The target is a bacterial polymer-forming cytoskeletal protein.

Target sequence: MANIGKSITLKGDLSGNEDLVIEGHIEGRVDLPNNQLTIGANGSCAAEVHAKTVVVVGKVTGNVTASERIEIQATGLVNGDVSAPRLIVQEGAVVNGSIEMGAKAKASQAAAAGASSGPVPIGEKKALA

Starting antibody Fv, with each chain numbered sequentially: VH: QVQLVQSGAEVKKPGASVKVSCKASGYTFTSYFINWMRQAPGQGLEWMGWIDPRSGRTKYADKFQGRVTFTLDTSISTAYMELSRLRSDDTAVYYCARSEISPNPLDYWGQGTLVTVSS VL: DVVMTQSPLSLPVTLGQPASISCRSSQSLQLIENLNFLHWYLQKPGQSPQLLIYKASNRASGVPDRFSGSGSGTDFTLKISRVEAEDVGVYYCMQTHFSPLTFGQGTKLEIK

The two are predicted to dock like this:
């Protein structure tokens, strides 16, 4: 398990194969495809966040995508869209954005991964595109 | 040098579709979102959505949901915006612009593409 | 949606004089202290918009130092210390803290 301390600000792309706890500030992209990311109570991200599991105790501005689960705890704040097959939102948590979960989230993530060209029809409510 | 070059002006009839291209150069195409905006004559700017060239993931503004589609051809570093069921109030200049991942500003813009919808 | 309100909408200025444009948001654009997702653009006549100021107070590359931005939370200001002829155009504020991204109505700066 890796930790980014309260006084650290990182700007760039953060990736790896370890569980990570952020108590500082991250700007850019966080990509932990096989691990858990925790944004701690003192942590903040202005980032596109992708992990296997994401736990939000602090603050995020950006989109949060998890291949397995997102948990937004009572103090957690997300300004952006969240997408995961499972979503836990505790009493007091705030999500300012769209929520996509269950089979729809899994289908949308699979469609996005396959859409190098051409339209992405999965998840659309209206006809034609 | 970062550059976004858009396709030329188009004249369309109501009910038709238009597809505008945006060719990127001077940077790693998959490292930045492509955003689409429009500006009706004499009016302000309106955000239409973004596409992430790394993942193919899209976000459409609610106003355009169901009528707009963003696509890519990463082999030629090009993004496309297709708007269907055109109406006269879709007459505007359409812009592409790149951003680092949200929540970053739109730092480089294409030159714009005038789309005129007339009966 | 977050509403971005600019004032004034029309700004006639004498060459060499200062100019100031206000932008207010319907919700706070601040994530942490000194990080506000508010940006300023200039659209010169016949051109596409160009980034002037990002994250409230940072000048984009190549932008003259007569341009400055300030403010936090919901209240932001763009200042031009001495207006030049090339500054003519429409100024937009834009926020990236919330989806959808939203622009102000624009402020037309012109030389009187």
């Amino acid at each position: 398990m890796a930790n980014i301390g309260k006084s650290i600000t990182l700007k760039g792309d953060l990736s790896g194969n370890e569980d990570l706890v952020i108590e500082g500030h991250i700007e850019g992209r966080v990509d932990l495809p096989n691990n858990q990311l925790t944004i701690g109570a003192n942590g903040s991200c202005a980032a596109e966040v992708h992990a296997k599991t994401v736990v939000v105790v602090g603050k995020v501005t950006g989109n949060v995508t998890a291949s397995e689960r997102i948990e937004i705890q009572a103090t957690g704040l997300v300004n952006g869209d969240v997408s995961a097959p499972r979503l836990i939102v505790q009493e007091g948590a705030v999500v300012n954005g769209s929520i996509e979960m269950g089979a729809k989230a899994k289908a949308s993530q699979a469609a996005a991964a396959g859409a190098s060209s051409g339209p992405v029809p999965i998840g659309e409510k209206k006809a034609l595109a | 040098q970062v550059q976004l070059v858009q396709s030329g002006a188009e004249v369309k009839k109501p009910g038709a579709s238009v597809k505008v291209s945006c060719k990127a150069s001077g940077y790693t195409f998959t490292s930045y979102f492509i955003n689409w905006m429009r500006q009706a004559p004499g009016q302000g700017l309106e955000w239409m959505g973004w596409i992430d060239p790394r993942s193919g993931r899209t976000k459409y503004a609610d106003k355009f949901q169901g009528r707009v589609t963003f696509t890519l051809d990463t082999s030629i570093s090009t993004a496309y915006m297709e708007l269907s069921r055109l109406r006269s109030d879709d007459t505007a200049v359409y812009y592409c612009a790149r951003s680092e991942i949200s929540p970053n500003p739109l730092d480089y813009w294409g030159q714009g593409t005038l789309v005129t919808v007339s009966s | 949606d977050v509403v971005m309100t600019q004032s004034p909408l029309s700004l006639p200025v004498t060459l060499g004089q200062p100019a100031s444009i206000s932008c207010r948001s319907s919700q706070s654009l601040q994530l942490i202290e000194n990080l506000n997702f508010l940006h300023w653009y200039l659209q010169k006549p016949g051109q596409s918009p160009q980034l002037l100021i990002y994250k409230a107070s940072n000048r984009a590359s190549g932008v003259p130092d007569r341009f400055s931005g300030s403010g936090s939370g919901t209240d932001f200001t763009l200042k031009i210390s001495r207006v030049e002829a090339e500054d003519v155009g429409v100024y937009y504020c834009m926020q990236t803290h919330f989806s959808p991204l939203t622009f102000g109505q624009g402020t037309k700066l012109e030389i009187k």

Every structure and outcome here is a computed view of the interface, and none comes from a lab measurement.

The first variant makes the swaps VL L31I and VL F37E in the starting design, our initial parent. VL Leu31 rests against target Ala46 and Lys59, and VL Phe37 also touches Ala46. In the prediction, these swaps make the binder far less sticky. No reliable bound structure emerges, though putting a charge beside a small nonpolar side chain is a plausible cost.

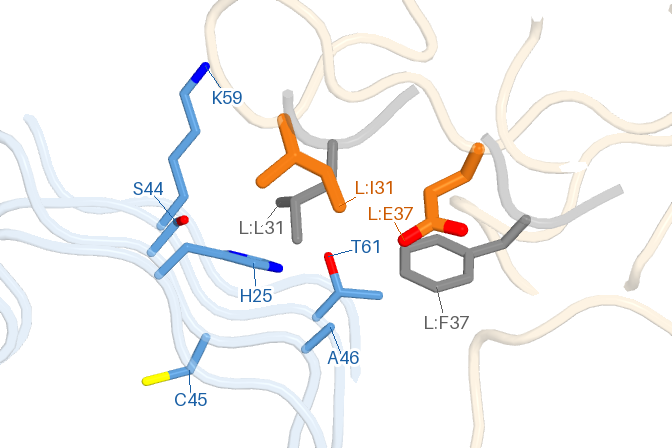
VL L31I and VL F37E near target Ala46 and Lys59, with old side chains gray, new ones orange and target residues blue. The close-ups each come from a single predicted structure, whose polar contacts are dashed; the text counts only contacts that most of the models share.

Next come VH D52G and VL I32L. VH Asp52 forms a salt bridge with target Arg29, while VL Ile32 leans on target His25. So, variant versus parent: the variant is predicted to bind far more weakly. Its placement is uncertain, but glycine cannot make that salt bridge, which may be part of the problem.

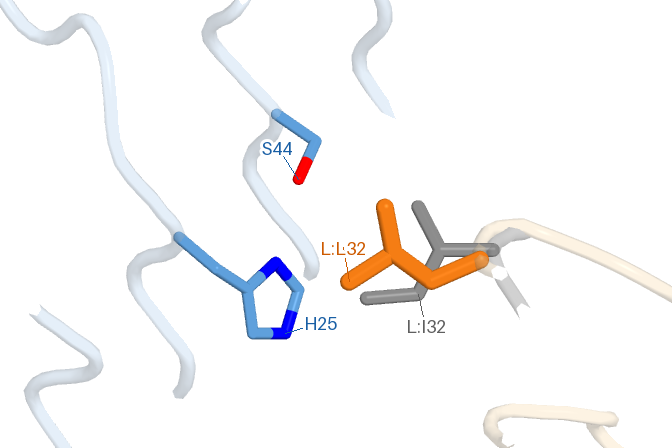
VL I32L beside target His25 and Ser44.

Another variant pairs VH R57V with VL H97L. VH Arg57 only grazes the target, whereas VL His97 hydrogen-bonds to target Thr61 and Asn79. Let's talk about the result: the pair badly hurts predicted binding. Both new side chains lack polar groups, but without a dependable structure we cannot tell which loss matters.

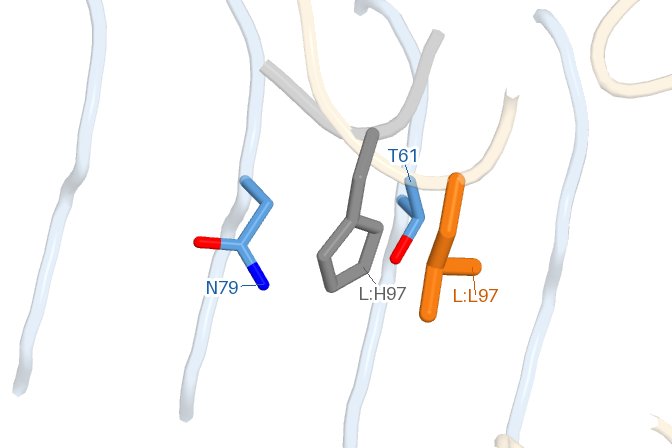
VL H97L beside target Thr61 and Asn79.

VL F37I and VL F98H replace two phenylalanines, the first touching target Ala46 and the second target Asn79 and Asn96. The predicted binding outlook is strongly negative, so the starting design stays the parent. The new contacts are unresolved, although losing broad nonpolar rings could well loosen the fit.

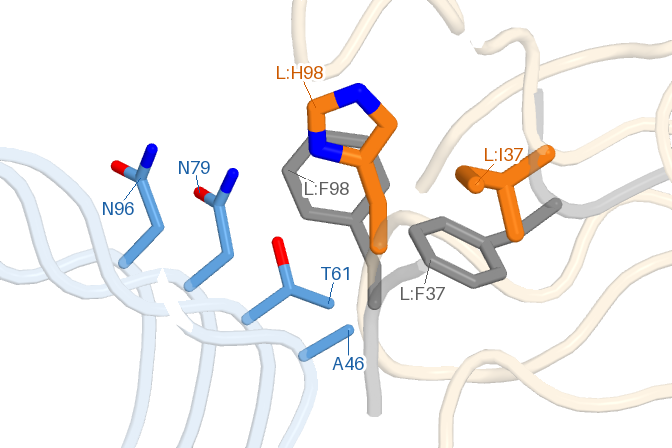
VL F37I and VL F98H with target Ala46, Thr61, Asn79 and Asn96.

Now take VH I101T with VL L31F. VH Ile101 lies against target Gly28, Arg29 and Glu48, and VL Leu31 against target Ala46 and Lys59. Honestly, this variant looks like a large improvement in the prediction, and it becomes the parent.

VL Phe31 keeps the leucine's contacts and spreads onto target His25, Ser44, Cys45, Val60 and Thr61, while VH Thr101 stays on target Gly28 and Glu48. The binder also shifts, bringing VH Trp50 onto target Asn63 and letting VH Ser102 hydrogen-bond to target Glu48 through both backbone and side chain. A flat ring probably suits this surface of strands, though either swap could contribute.

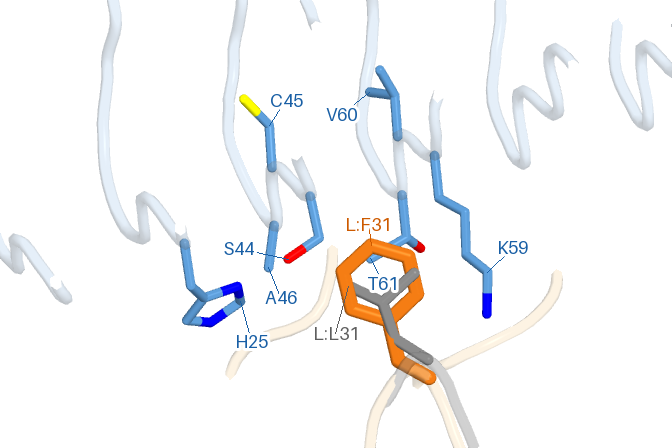
VL L31F with target His25, Ser44 to Ala46, and Lys59 to Thr61.

On this new parent come VH F33Y and VH G56L. VH Phe33 sits against target Glu48, and VH Gly56 just brushes target Ala112 and Ser116. Predicted binding worsens. VH Leu56 reaches target Ala115, and VH Tyr33 hydrogen-bonds to target Glu48. That glutamate, however, loses its bonds to VH Ser102 and ends up near the similarly charged VH Asp52. The added hydroxyl may be disrupting a better arrangement.

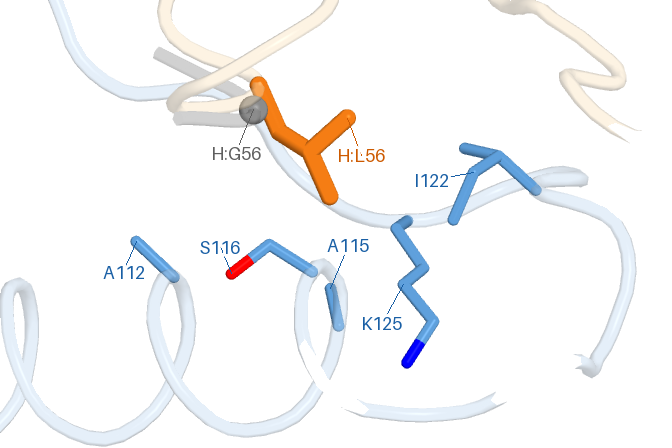
VH G56L near target Ala112, Ala115 and Ser116.

The next variant combines VH F33Y with VH R57L. In the parent, VH Phe33 meets target Glu48, and VH Arg57 now has a salt bridge to target Glu100. As modelled, the swaps leave the binder less sticky. VH Leu57 trades that bridge for contact with target Ala112. Once again, VH Tyr33 bonds to target Glu48 while VH Ser102 lets go, suggesting that they compete. New hydrogen bonds from VH Thr101 and VL His97 apparently do not compensate.

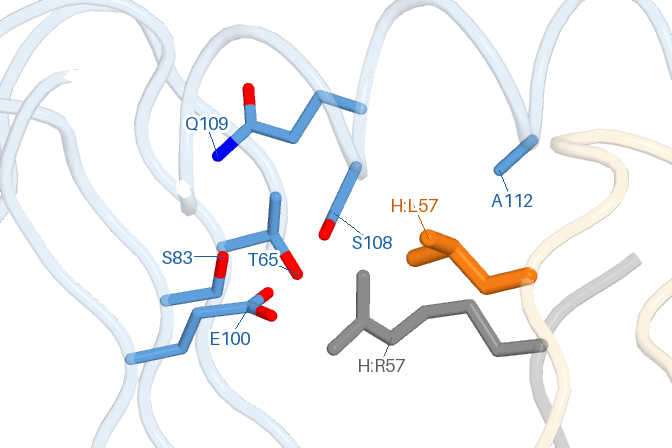
VH R57L near target Glu100 and Ala112.

VH F33S and VH D52T change the ring on target Glu48 and the acid paired with target Arg29. Set against the parent, this variant is expected to bind much more weakly. VH Ser33 makes no lasting contact, and VH Thr52 only skims target Glu48. The binder moves, losing the salt bridge from VH Arg54 to target Asp13 and the backbone bond from VH Ser102 to target Glu48. The original pair probably helps hold these loops in position.

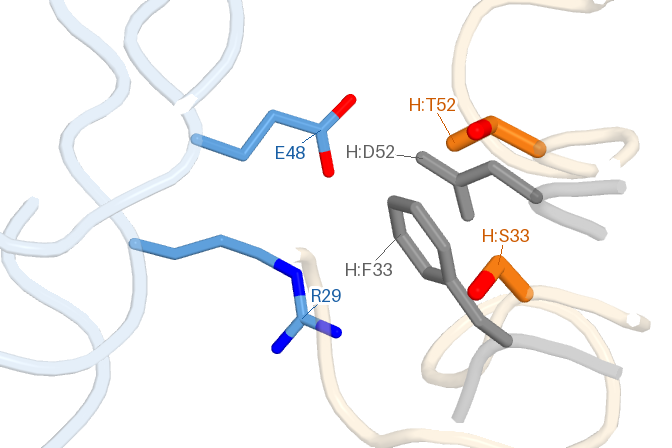
VH F33S and VH D52T with target Arg29 and Glu48.

Then there are VH P53D and VH S55T. VH Pro53 has no consistent target contact, and VH Ser55 lightly touches the target helix around Ala112. As for what these swaps do, predicted binding is about unchanged, and the parent stays. Neither new residue engages the target much, which likely explains the tolerance.

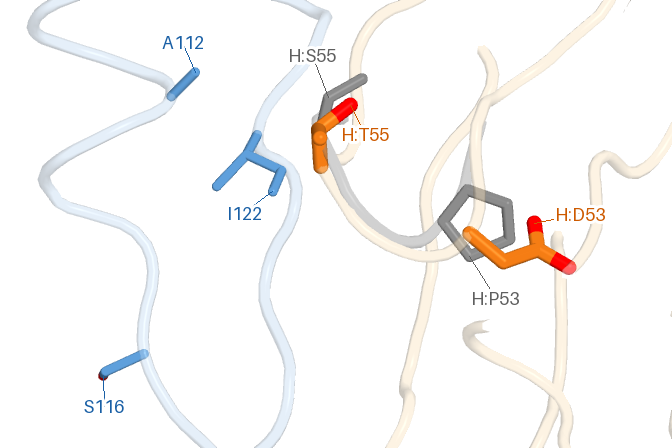
VH P53D and VH S55T near target Ala112, Ser116 and Ile122.

VH R57K and VH K59S alter two basic residues. VH Arg57 pairs with target Glu100, while VH Lys59 pairs with target Asp81 and hydrogen-bonds to target Ser98. The computed outlook for binding is negative. Both replacements make only glancing contacts, and VH Ser102 loses its backbone bond to target Glu48. VH Lys57 keeps the charge but misses the salt bridge, so reach and shape seem to matter too.

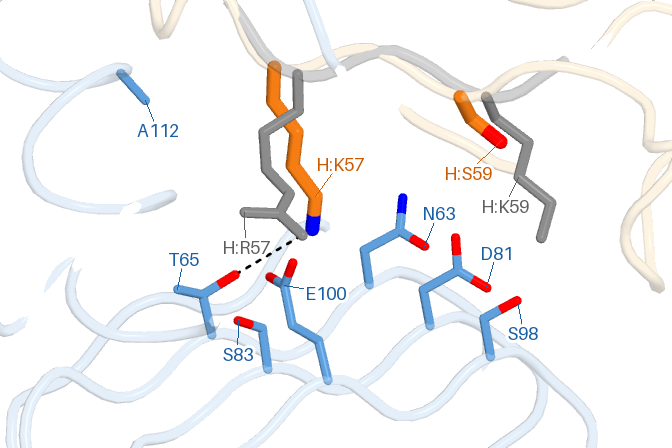
VH R57K and VH K59S with target Asp81, Ser98 and Glu100.

Consider VH S102Y with VL F37Y. VH Ser102 hydrogen-bonds to target Glu48, and VL Phe37 covers target Ala46 and Thr61. Frankly, the prediction looks like a step backward. VH Tyr102 gives up those bonds and lies on target Gly62, while VL Tyr37 keeps only target Thr61. The binder shifts, and VH Phe33 comes off target Glu48. The serine's spot may simply be too tight for a ring.

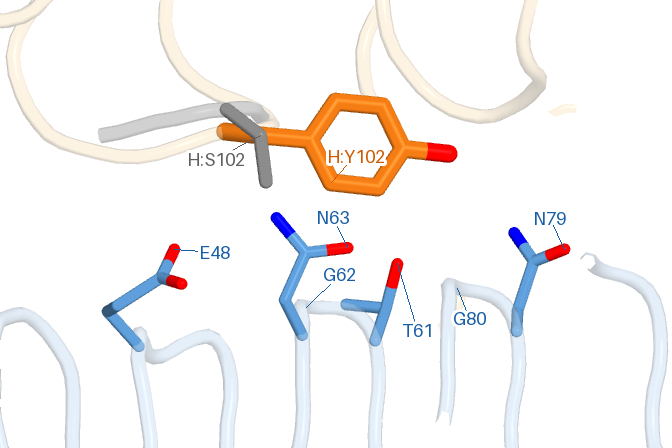
VH S102Y near target Glu48, Gly62 and Asn63.

Next, VH E100R arrives with VL H97I. VH Glu100 hardly reaches target Arg29, while VL His97 touches target Thr61 and hydrogen-bonds to target Asn79. Modelled binding improves, and both swaps carry forward.

VH Arg100 takes over the salt bridge to target Asp13 from VH Arg54, despite sitting near the positive target Arg29. VL Ile97 rests on target Asn79, and VH Ser102 adds a hydrogen bond to target Asn63, although VH Pro103 slips off target Ala46. The new charge pairing may drive the gain, but neither swap is tested alone. The hydrogen bond from VL His97 appears dispensable in this setting.

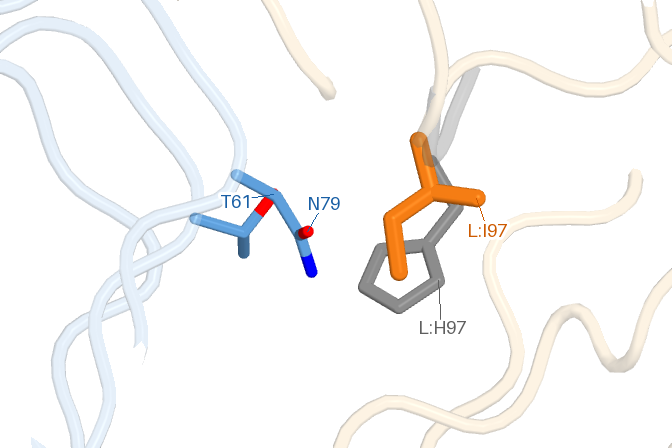
VL H97I beside target Thr61 and Asn79.

VH P53A and VH P103I replace two prolines in that parent. The first makes no regular contact, and the second touches target Thr61. The swaps render the binder stickier in the prediction, making this variant the parent. VH Ile103 spans target Ala46 and Thr61, while VH Ala53 only brushes target Ser116. VL Ile97 moves from target Asn79 to Thr61, and VH Arg57 loses its bridge to target Glu100. Fuller nonpolar packing is a likely reason for the gain, though removing prolines may also let the loops settle differently.

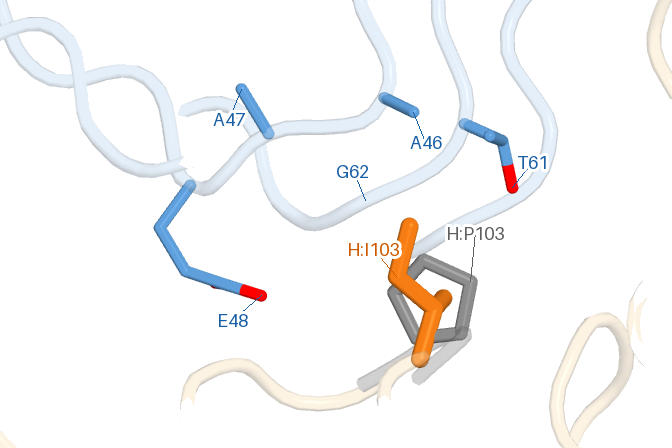
VH P103I near target Ala46, Glu48 and Thr61.

VL F31L and VL I97F remove a ring at one position and add one at another. VL Phe31 covers target Ser44 to Ala46 and Lys59 to Thr61, and VL Ile97 touches target Thr61. Compared with the parent, the variant is predicted to bind more weakly. VL Phe97 adds packing and a backbone hydrogen bond at target Asn79, but VL Leu31 loses target Ser44, Cys45 and Val60. That lost coverage seems to outweigh the gains.

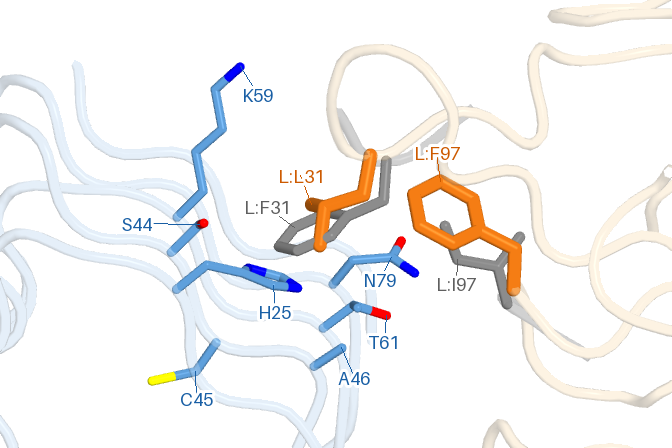
VL F31L and VL I97F with target Ser44, Cys45, Ala46, Thr61 and Asn79.

The best design overall carries VH P53A, E100R, I101T and P103I, along with VL L31F and H97I. It is predicted to bind far better than the starting design.

Its sequence: VH: QVQLVQSGAEVKKPGASVKVSCKASGYTFTSYFINWMRQAPGQGLEWMGWIDARSGRTKYADKFQGRVTFTLDTSISTAYMELSRLRSDDTAVYYCARSRTSINPLDYWGQGTLVTVSS VL: DVVMTQSPLSLPVTLGQPASISCRSSQSLQFIENLNFLHWYLQKPGQSPQLLIYKASNRASGVPDRFSGSGSGTDFTLKISRVEAEDVGVYYCMQTIFSPLTFGQGTKLEIK

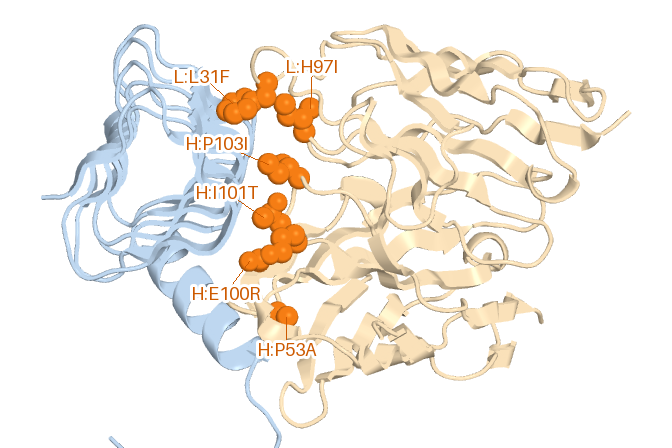
The whole final complex, with the target pale blue, the binder pale orange and the changed side chains as orange spheres.

For this target, the predictions favor nonpolar coverage of the strands around its Ala46 and Thr61. That means a broad ring at VL 31, phenylalanine retained at VL 37, and isoleucines at VH 103 and VL 97. Around target Glu48, they favor phenylalanine at VH 33 and small polar residues, threonine at VH 101 and a hydrogen-bonding serine at VH 102. Matched charges complete the interface: VH Asp52 with target Arg29, VH Lys59 with target Asp81, VH Arg100 with target Asp13, and the never-varied VL Lys55 with target Glu27.

Because the swaps come in pairs, each preference is an inference. Still, the predictions argue against shrinking VL Phe31, replacing VL Phe37, adding a hydroxyl to VH Phe33, enlarging VH Ser102, or removing the charge from VH Asp52 or VH Lys59. Arginine also looks safest at VH 57, even though its salt bridge does not last, while VH 53 and VH 55 at the rim appear to leave room for change.